# A nanobody against the helical face of TnpV

The surface that this nanobody covers on its target, the TnpV protein of Eubacterium, is formed by helices and mixes nonpolar side chains with amides and charged groups. All structures and binding effects described here come from computation, and none has been measured.

Target sequence: MNITYSQQGDYLLPDLTVPEEMPMPQGRYASLRKTYLMQHHYGLYLNLLTQGKLNAHLTEIQETASRRMAQIIRQMMEIEDVSETLKANNPMKWTGLVNNIQRGAEEQILQELIYN

Starting nanobody: QVQLVESGGGLVQAGGSLRLSCAASGIISNFKSMGWYRQAPGKERELVAGIIIESNFLYYADSVKGRFTISRDNAKNTVYLQMNSLKPEDTAVYYCAAISGSPGSKRYWGQGTQVTVSS

Co-folded model of the target and the binder:
């Protein structure tokens, strides 16, 4: 918080302003992170909010989580040869692999970036 | 040029534990992933657990979550599979696998180690 002063008659009075915040980010991970901070780390939440840094933090979380999710899913799909051929020949196995990969990636991202 | 050598397999009673080790040797570019597959008689080989090294992502098949733990020793280029609460259905040949990070990624397999879980 920057404190500036303005003159009011014979006195200097502090101007109490909070720096302009970035726009509220859109996305699931930003929302989950905000809720988690409000519920479990309220002091940190207020500190970020009053310093005008909350939405920047949530944006970084959303972008980092989304990038890491996409990277992990792409790498695992390649490793397990999760392809259109597998989908055509064994759709239940394909679905099971995709779901388990997505779930595992999300569990790790939530733990590392959001619920801490 | 890359050789994967598994150890730690054997016979164990249900509810017991085993720890598998896989050491990589030879002229090695950095691996992008290492992991463990298993194949029971009459079944397809399936990925049991894996590590994507760049992202440090740990993958587990649903059938082993909570019971198996994969870990890696970077200094020794070795991957481990700690297998707890073993069940007869875990009986299989377990294979270590690694994928190189060089262009035209190559998959390398170990010789396999037998794990047998009895009642």
């Amino acid at each position: 918080m920057n404190i500036t002063y303005s003159q009011q008659g014979d006195y200097l009075l502090p101007d109490l302003t909070v720096p302009e915040e970035m726009p509220m980010p859109q996305g699931r991970y930003a929302s989950l992170r905000k809720t988690y901070l409000m519920q479990h780390h309220y002091g940190l939440y207020l500190n970020l909010l009053t310093q005008g840094k909350l939405n920047a933090h949530l944006t970084e979380i959303q972008e980092t989580a989304s990038r890491r999710m996409a990277q992990i899913i792409r790498q695992m799909m390649e490793i397990e040869d999760v392809s259109e051929t597998l989908k055509a020949n064994n759709p239940m196995k394909w679905t099971g692999l995709v779901n388990n990969i997505q779930r595992g990636a999300e569990e790790q991202i939530l733990q590392e970036l959001i619920y801490n | 040029q890359v050789q994967l050598v598994e150890s730690g397999g054997g016979l164990v009673q249900a509810g017991g534990s085993l720890r598998l080790s896989c050491a990589a040797s030879g002229i090695i570019s950095n691996f992008k992933s290492m992991g463990w597959y298993r194949q029971a008689p009459g079944k397809e080989r399936e990925l049991v657990a894996g590590i994507i090294i760049e992202s440090n992502f740990l993958y587990y098949a649903d059938s082993v979550k909570g019971r198996f733990t994969i870990s890696r020793d970077n200094a020794k280029n070795t991957v481990y599979l700690q297998m707890n609460s073993l069940k007869p259905e875990d009986t299989a040949v377990y294979y270590c696998a690694a994928i190189s990070g060089s262009p035209g990624s190559k998959r390398y397999w170990g010789q396999g180690t037998q794990v047998t879980v009895s009642s």

Residues are numbered sequentially along each chain, without an antibody numbering scheme. On the target, I72, M76, I79, I101, G104 and A105 offer nonpolar surface. Around them lie Q71, Q75, N100 and Q108, the acids E78 and E80, and the bases R68, K93 and R103.

In the starting complex, the binder's CDR2 loop lays I52, F57 and Y59 on the nonpolar patch. Binder residues K32, E44 and D62 form salt bridges with target E78, K93 and R103, respectively, and CDR3 reaches target I79 through I99 and R107.

Each round makes substitutions in the template, the best binder so far, and only a variant that outperforms the template replaces it.

## Round 1: L58N/R107V

L58N/R107V scores far below the starting template. In the template, the backbone of binder L58 hydrogen-bonds to target Q108, and R107 donates a hydrogen bond to the backbone of target I79. Valine's side chain cannot make such a bond, but the variant has no reliable pose, so neither substitution can be singled out.

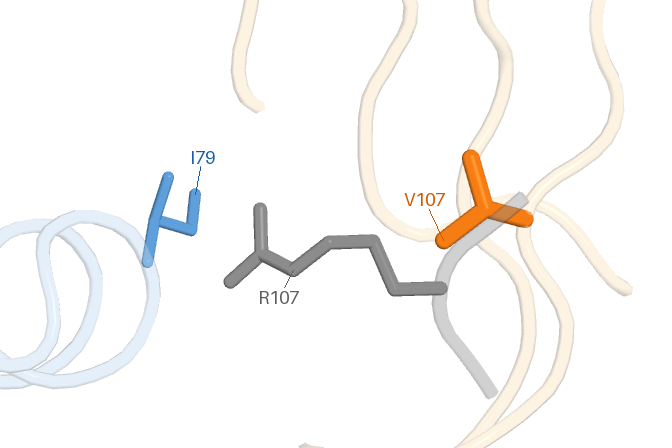
R107V is shown near I79, with the old side chain in gray, the new one in orange and the target in blue. Dashes in these pictures mark polar contacts in a single prediction; the text goes by what most predictions agree on, which may be fewer bonds.

## Round 2: S55G/I99V

With S55G/I99V, the nanobody is much less likely to bind, by the model. Binder S55 only grazes the target, whereas G55 gains a backbone hydrogen bond to target R68. In CDR3, the shorter V99 gives up most of the packing against target I79. That loss, or the flexibility glycine brings to CDR2, may outweigh the new bond.

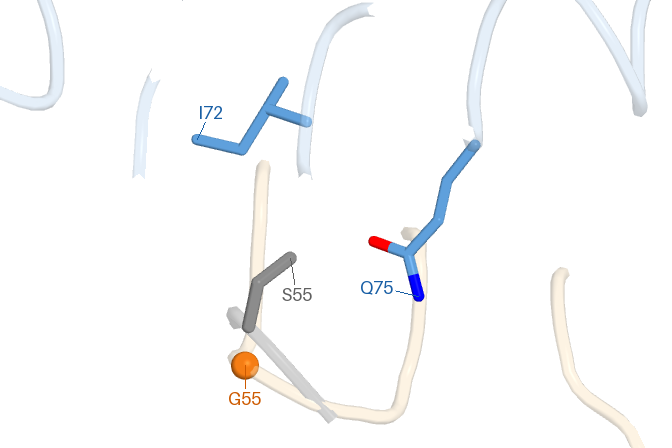
S55G is shown with target I72 and Q75.

## Round 3: N30S/I52L

N30S/I52L outperforms the template in silico, and both substitutions are carried forward. Binder position 30 makes no lasting contact in either form. At position 52, leucine keeps target Q75 and M76 but trades I79 for I72. Binder D62 gains packing on target N100 as Y59 loses it, and the hydrogen bonds from Y37 to target E80 and N56 to target Q108 disappear. Leucine's different branching may suit the patch better, although it is not tested alone.

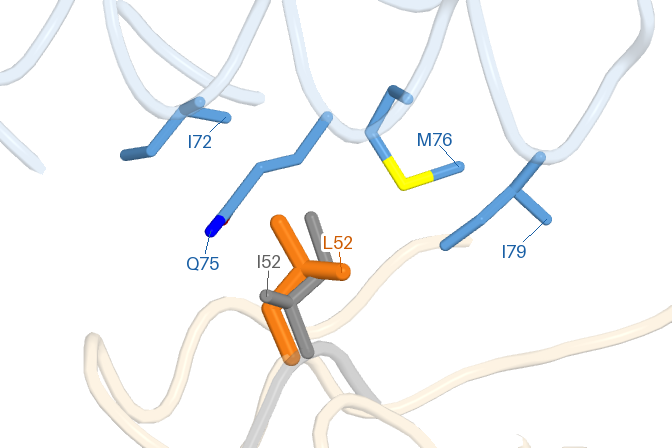
I52L is shown with target I72, Q75, M76 and I79.

## Round 4: F57M/L58Y

F57M/L58Y is predicted to bind far more weakly than the new template. The ring of binder F57 spans target I72, M76, G104, A105 and Q108, while L58 now just brushes Q108. Flexible methionine may be a poor replacement for a flat ring over such small residues as glycine and alanine. The variant's pose is too uncertain to confirm this or to clear the tyrosine.

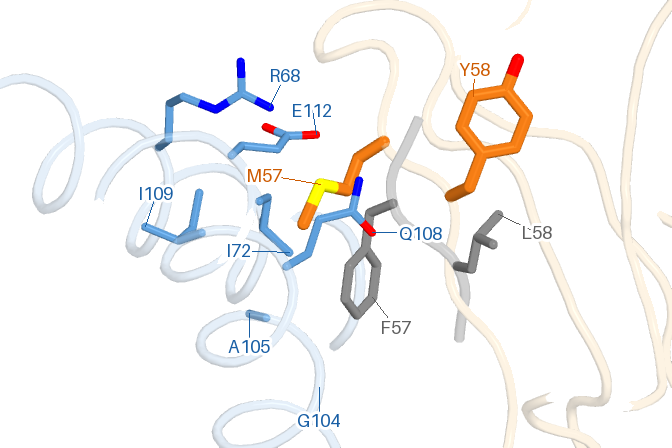
F57M/L58Y is shown with target residues including I72, G104, A105 and Q108.

## Round 5: F57A/Y59F

F57A/Y59F underperforms by a wide margin in silico. Binder A57 reaches only target I72 and Q108, and F59 takes over much of the vacated surface, including G104 and A105. Lacking a hydroxyl, F59 loses tyrosine's hydrogen bonds to target E80 and N100. Binder D62 and K65 also lose contacts with N100, though Y37 regains E80. One ring apparently cannot do the work of both.

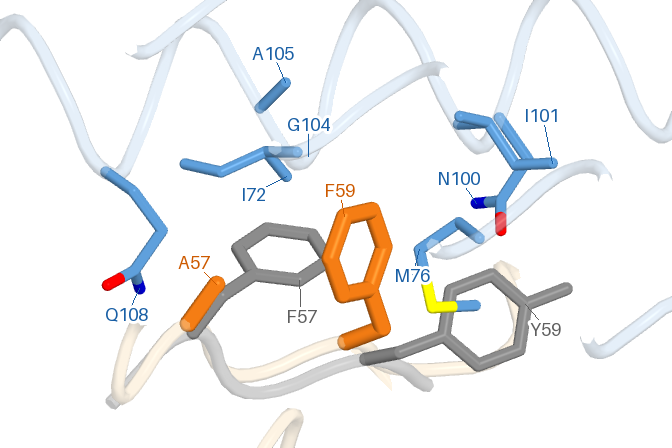
F57A/Y59F is shown with target residues including I72, M76, N100 and G104.

## Round 6: S55P/G101R

S55P/G101R is predicted to bind more tightly, and the pair joins the template. Binder P55 exchanges serine's backbone hydrogen bond to target Q108 for packing on Q71 and I72. Its neighbors E54 and N56 gain backbone hydrogen bonds to target Q75 and Q108, respectively. Proline restricts the backbone and may hold CDR2 in a shape that fits. Binder position 101 has no stable contact before or after, though an indirect contribution from arginine remains possible.

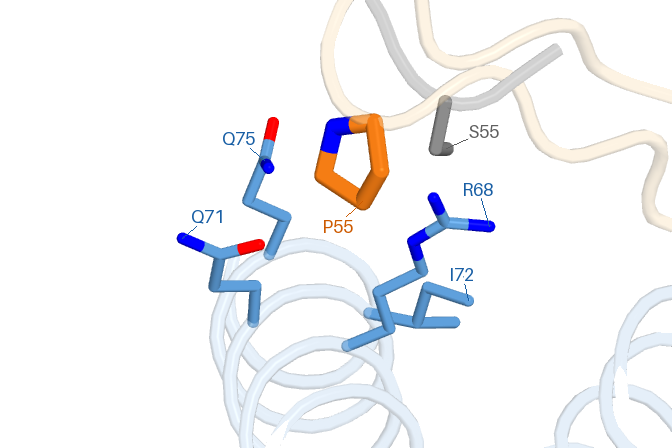
S55P is shown with target R68, Q71, I72 and Q75.

## Round 7: I99V/R107G

I99V/R107G scores far below the updated template. Binder I99 is by now in only marginal contact with target I79, and valine loses even that. Glycine removes the hydrogen bond from R107 to the I79 backbone. CDR3 thus lets go of this residue, although the small contacts lost may not explain the whole decline.

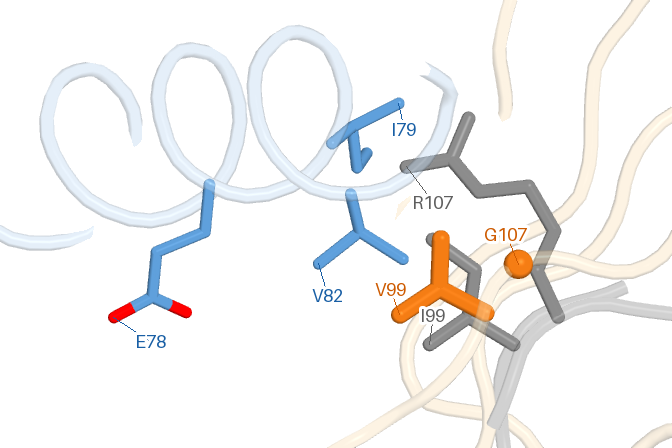
I99V/R107G is shown with target E78, I79 and V82.

## Round 8: P55K/Y59S

By the model, P55K/Y59S is far less likely to bind. Binder K55 packs against and hydrogen-bonds to target Q71 but leaves I72. S59 retains only target M76, losing I101 and the bonds to E80 and N100. The backbone bonds of binder E54 and L58 also vanish. New contacts form around target E78 and I79, but they seem a poor exchange for the weakened hold of CDR2.

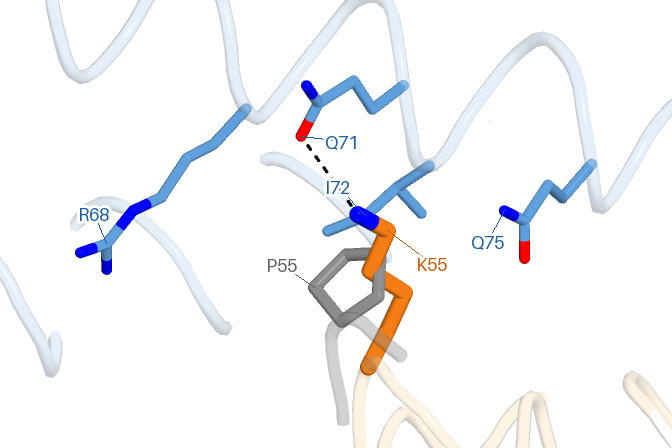
P55K is shown with target R68, Q71, I72 and Q75.

## Round 9: P55L/R107K

P55L/R107K scores about level with the template, which is retained. Binder L55 covers target Q71 and I72 as proline does. K107 makes no steady contact, and the backbone bonds from binder E54 to target Q75 and L58 to target Q108 are lost. Neither proline nor these bonds, including that of R107, appear indispensable in this combination.

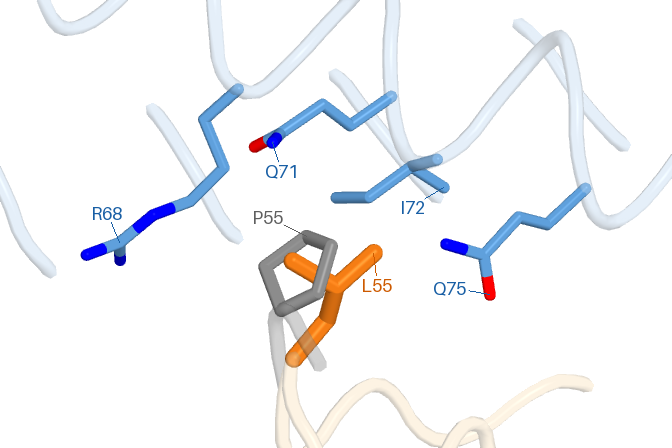
P55L is shown with target R68, Q71, I72 and Q75.

## Round 10: P55F/N56S

The P55F/N56S variant underperforms the template in silico. Binder F55 extends its packing to target R68 and makes a backbone hydrogen bond to Q108, while S56 loses the bond that N56 made there. Binder E54 releases target Q75, though Y59 and I99 gain packing. The added contact brings no net benefit, perhaps because the loop must adjust to the ring or the serine.

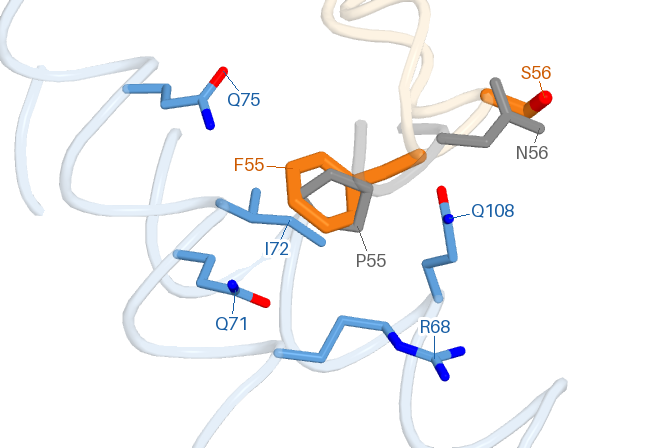
P55F/N56S is shown with target residues including R68, I72 and Q108.

## Round 11: L52G/N56D

Predicted binding is much weaker for L52G/N56D. Glycine removes the binder side chain that covers target I72, Q75 and M76, and aspartate adds a charge where the N56 backbone bonds to target Q108. Lost nonpolar packing is a plausible cause, but no dependable pose emerges to test the idea.

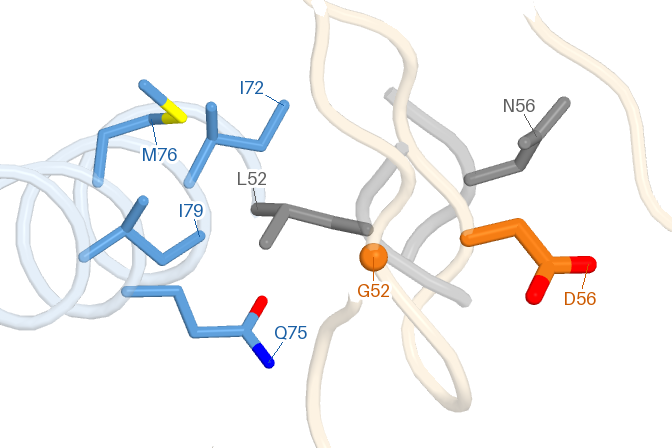
L52G/N56D is shown with target I72, Q75, M76 and I79.

## Round 12: S33E/P55Y

S33E/P55Y scores far below the template. Binder S33 lies at the edge of target I79, so glutamate could bring a negative charge close to nonpolar surface and the acids E78 and E80. Tyrosine puts a bulky ring where P55 meets target Q71 and I72. Either might interfere, and the complex cannot be modelled with confidence.

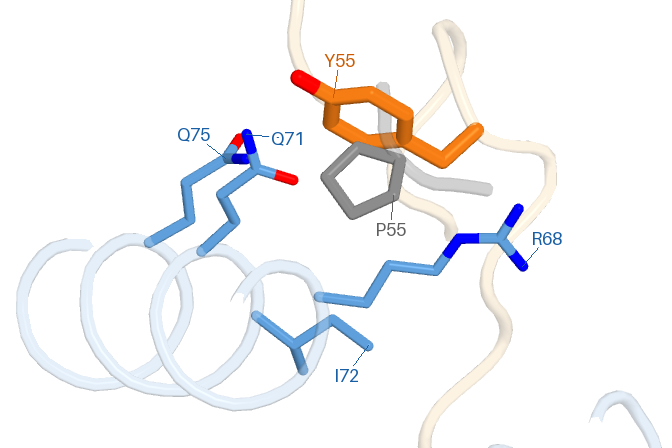
P55Y is shown with target R68, Q71, I72 and Q75, with the variant laid onto the template's pose.

## Round 13: L52N/P55I

The model makes L52N/P55I much less likely to bind. Binder N52 hydrogen-bonds to target Q75 and packs on M76 and I79, but leaves I72. I55 keeps proline's partners and adds Q75 and a backbone bond to R68. Among other shifts, binder Y59 loses its bond to target E80 as Y37 gains one. Since a similar aliphatic residue is tolerated at 55 in round 9, the polar amide on the nonpolar patch is the likelier liability.

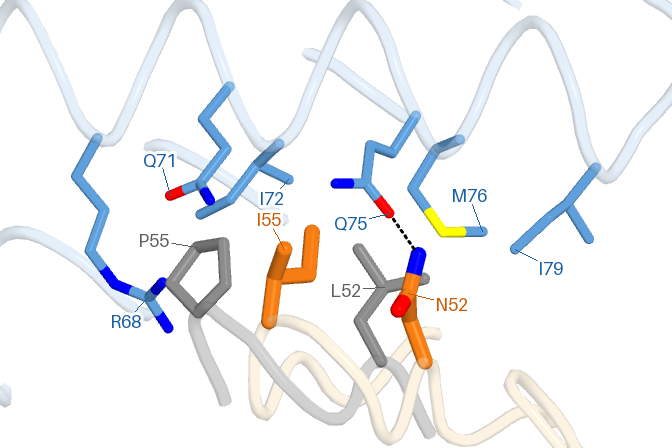
L52N/P55I is shown with target residues including I72, Q75, M76 and I79.

## Round 14: K32L/I99L

K32L/I99L is predicted to bind more weakly. Binder L32 cannot keep lysine's salt bridge with target E78 and only skims Q75, while L99 loses the faint contact with target I79. The missing charge pair is the most evident cost, although it is not isolated.

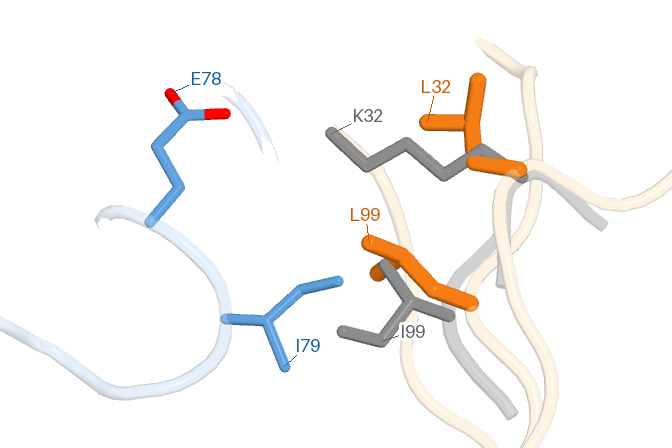
K32L/I99L is shown with target E78 and I79.

## Round 15: K32S/L52T

In silico, K32S/L52T falls far short of the template. Binder S32 gives up the salt bridge with target E78 for packing and a backbone bond at Q75. The smaller T52 keeps target Q75 and M76 but loses I72. Framework residues gain contacts with target I79, while binder Y59 leaves target I101 and the E54 and L58 backbone bonds break. The drop exceeds that of round 14, consistent with an added cost at position 52.

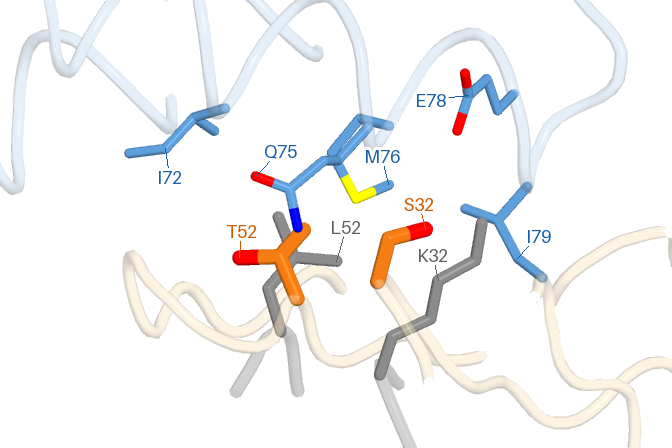
K32S/L52T is shown with target residues including I72, Q75, M76 and E78.

## Round 16: P55W/Y59R

P55W/Y59R scores below the template. Binder R59 preserves packing on target M76 and I101 and the bond to N100, and forms a salt bridge with E80. W55 adds target R68 and a backbone bond to Q108. Contacts grow near target E78 and I79, but the salt bridge from binder E44 to target K93 and the E54 and L58 backbone bonds are lost. The large side chains may gain locally at the expense of the overall fit.

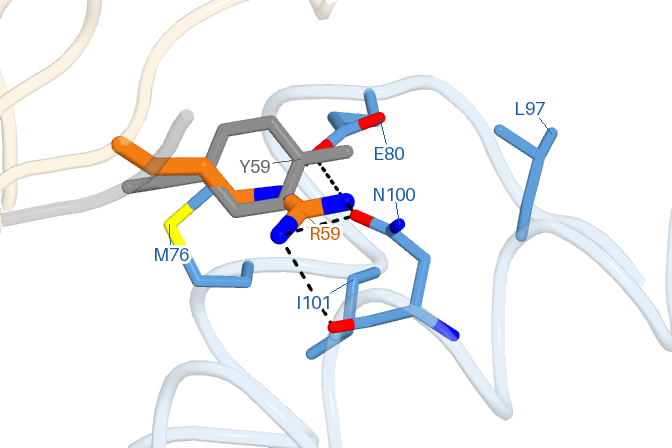
Y59R is shown with target M76, E80, L97, N100 and I101.

## Round 17: F57L/Y59L

F57L/Y59L is far less likely to bind, by the model, and yields no trustworthy pose. Leucine keeps both binder positions nonpolar, but removes the rings that cover target M76 and its surroundings, along with the hydroxyl that bonds to E80 and N100. Hydrophobicity alone seems insufficient for this pair.

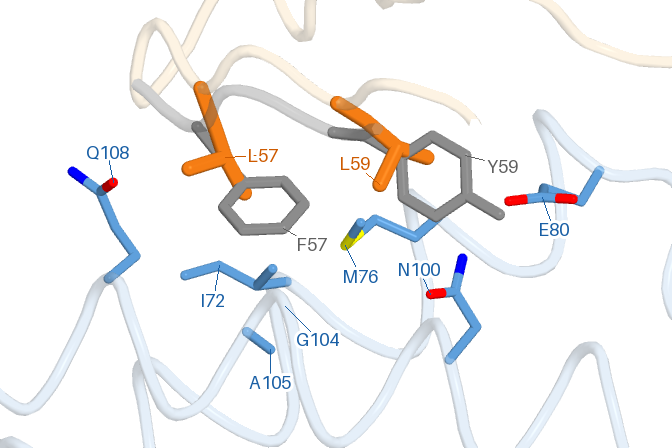
F57L/Y59L is shown with target residues including M76, E80, N100 and G104.

## Round 18: F57Y/Y59N

F57Y/Y59N is predicted to bind more weakly than the template. Binder Y57 keeps all of phenylalanine's packing and adds hydrogen bonds to the backbone of target G104 and A105. N59 retains only target M76. Binder Y60 and K65 lose their bonds to target N100, and L58 its bond to Q108, while new contacts gather at I79. The shortened side chain at 59 is the likelier cause, and the conserved ring at 57 may limit the loss.

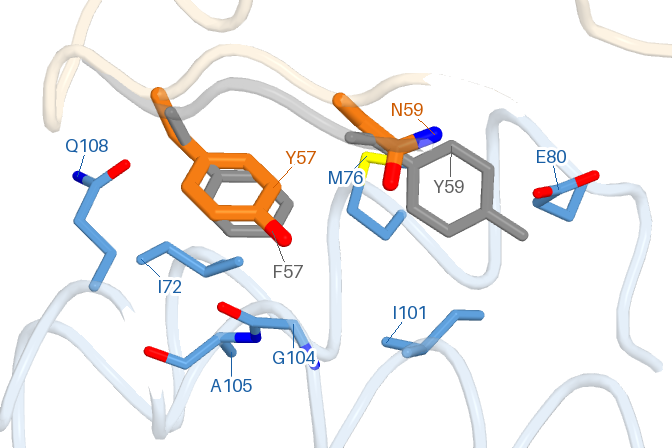
F57Y/Y59N is shown with target residues including M76, E80, G104 and A105.

## The resulting design

The best design is the template from round 6, carrying N30S/I52L/S55P/G101R. It scores above the starting nanobody, and its interface is predicted with confidence.

Final nanobody: QVQLVESGGGLVQAGGSLRLSCAASGIISSFKSMGWYRQAPGKERELVAGILIEPNFLYYADSVKGRFTISRDNAKNTVYLQMNSLKPEDTAVYYCAAISRSPGSKRYWGQGTQVTVSS

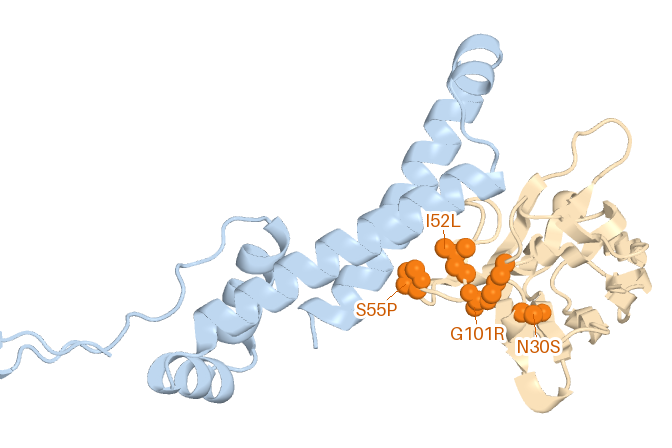
The final complex shows the target in pale blue, the binder in pale orange and the side chains that differ from the start as orange spheres.

## What the target asks of a binder

Because substitutions come in pairs, preferences at single positions remain inferences. The predictions favor a CDR2 that covers the target's nonpolar patch with leucine at binder position 52, an aromatic ring at 57 and tyrosine at 59, which both packs on target M76 and I101 and bonds to E80 and N100. At binder position 55 they favor proline against target Q71 and I72, with leucine apparently tolerated.

At the rim, the predictions favor keeping binder K32 opposite target E78. The best design also retains the salt bridges of binder E44 and D62 and backbone bonds to target Q75, N100 and Q108. Binder I99 is best left in place, and position 107 seems to accept lysine as well as arginine, whereas variants with valine or glycine there score far lower.

The predictions disfavor small or polar residues at binder position 52, loss of the ring at 57, short side chains at 59 and bulky aromatics at 55. Extra contacts at the edge of the site do not appear to repay a loss of fit at its center.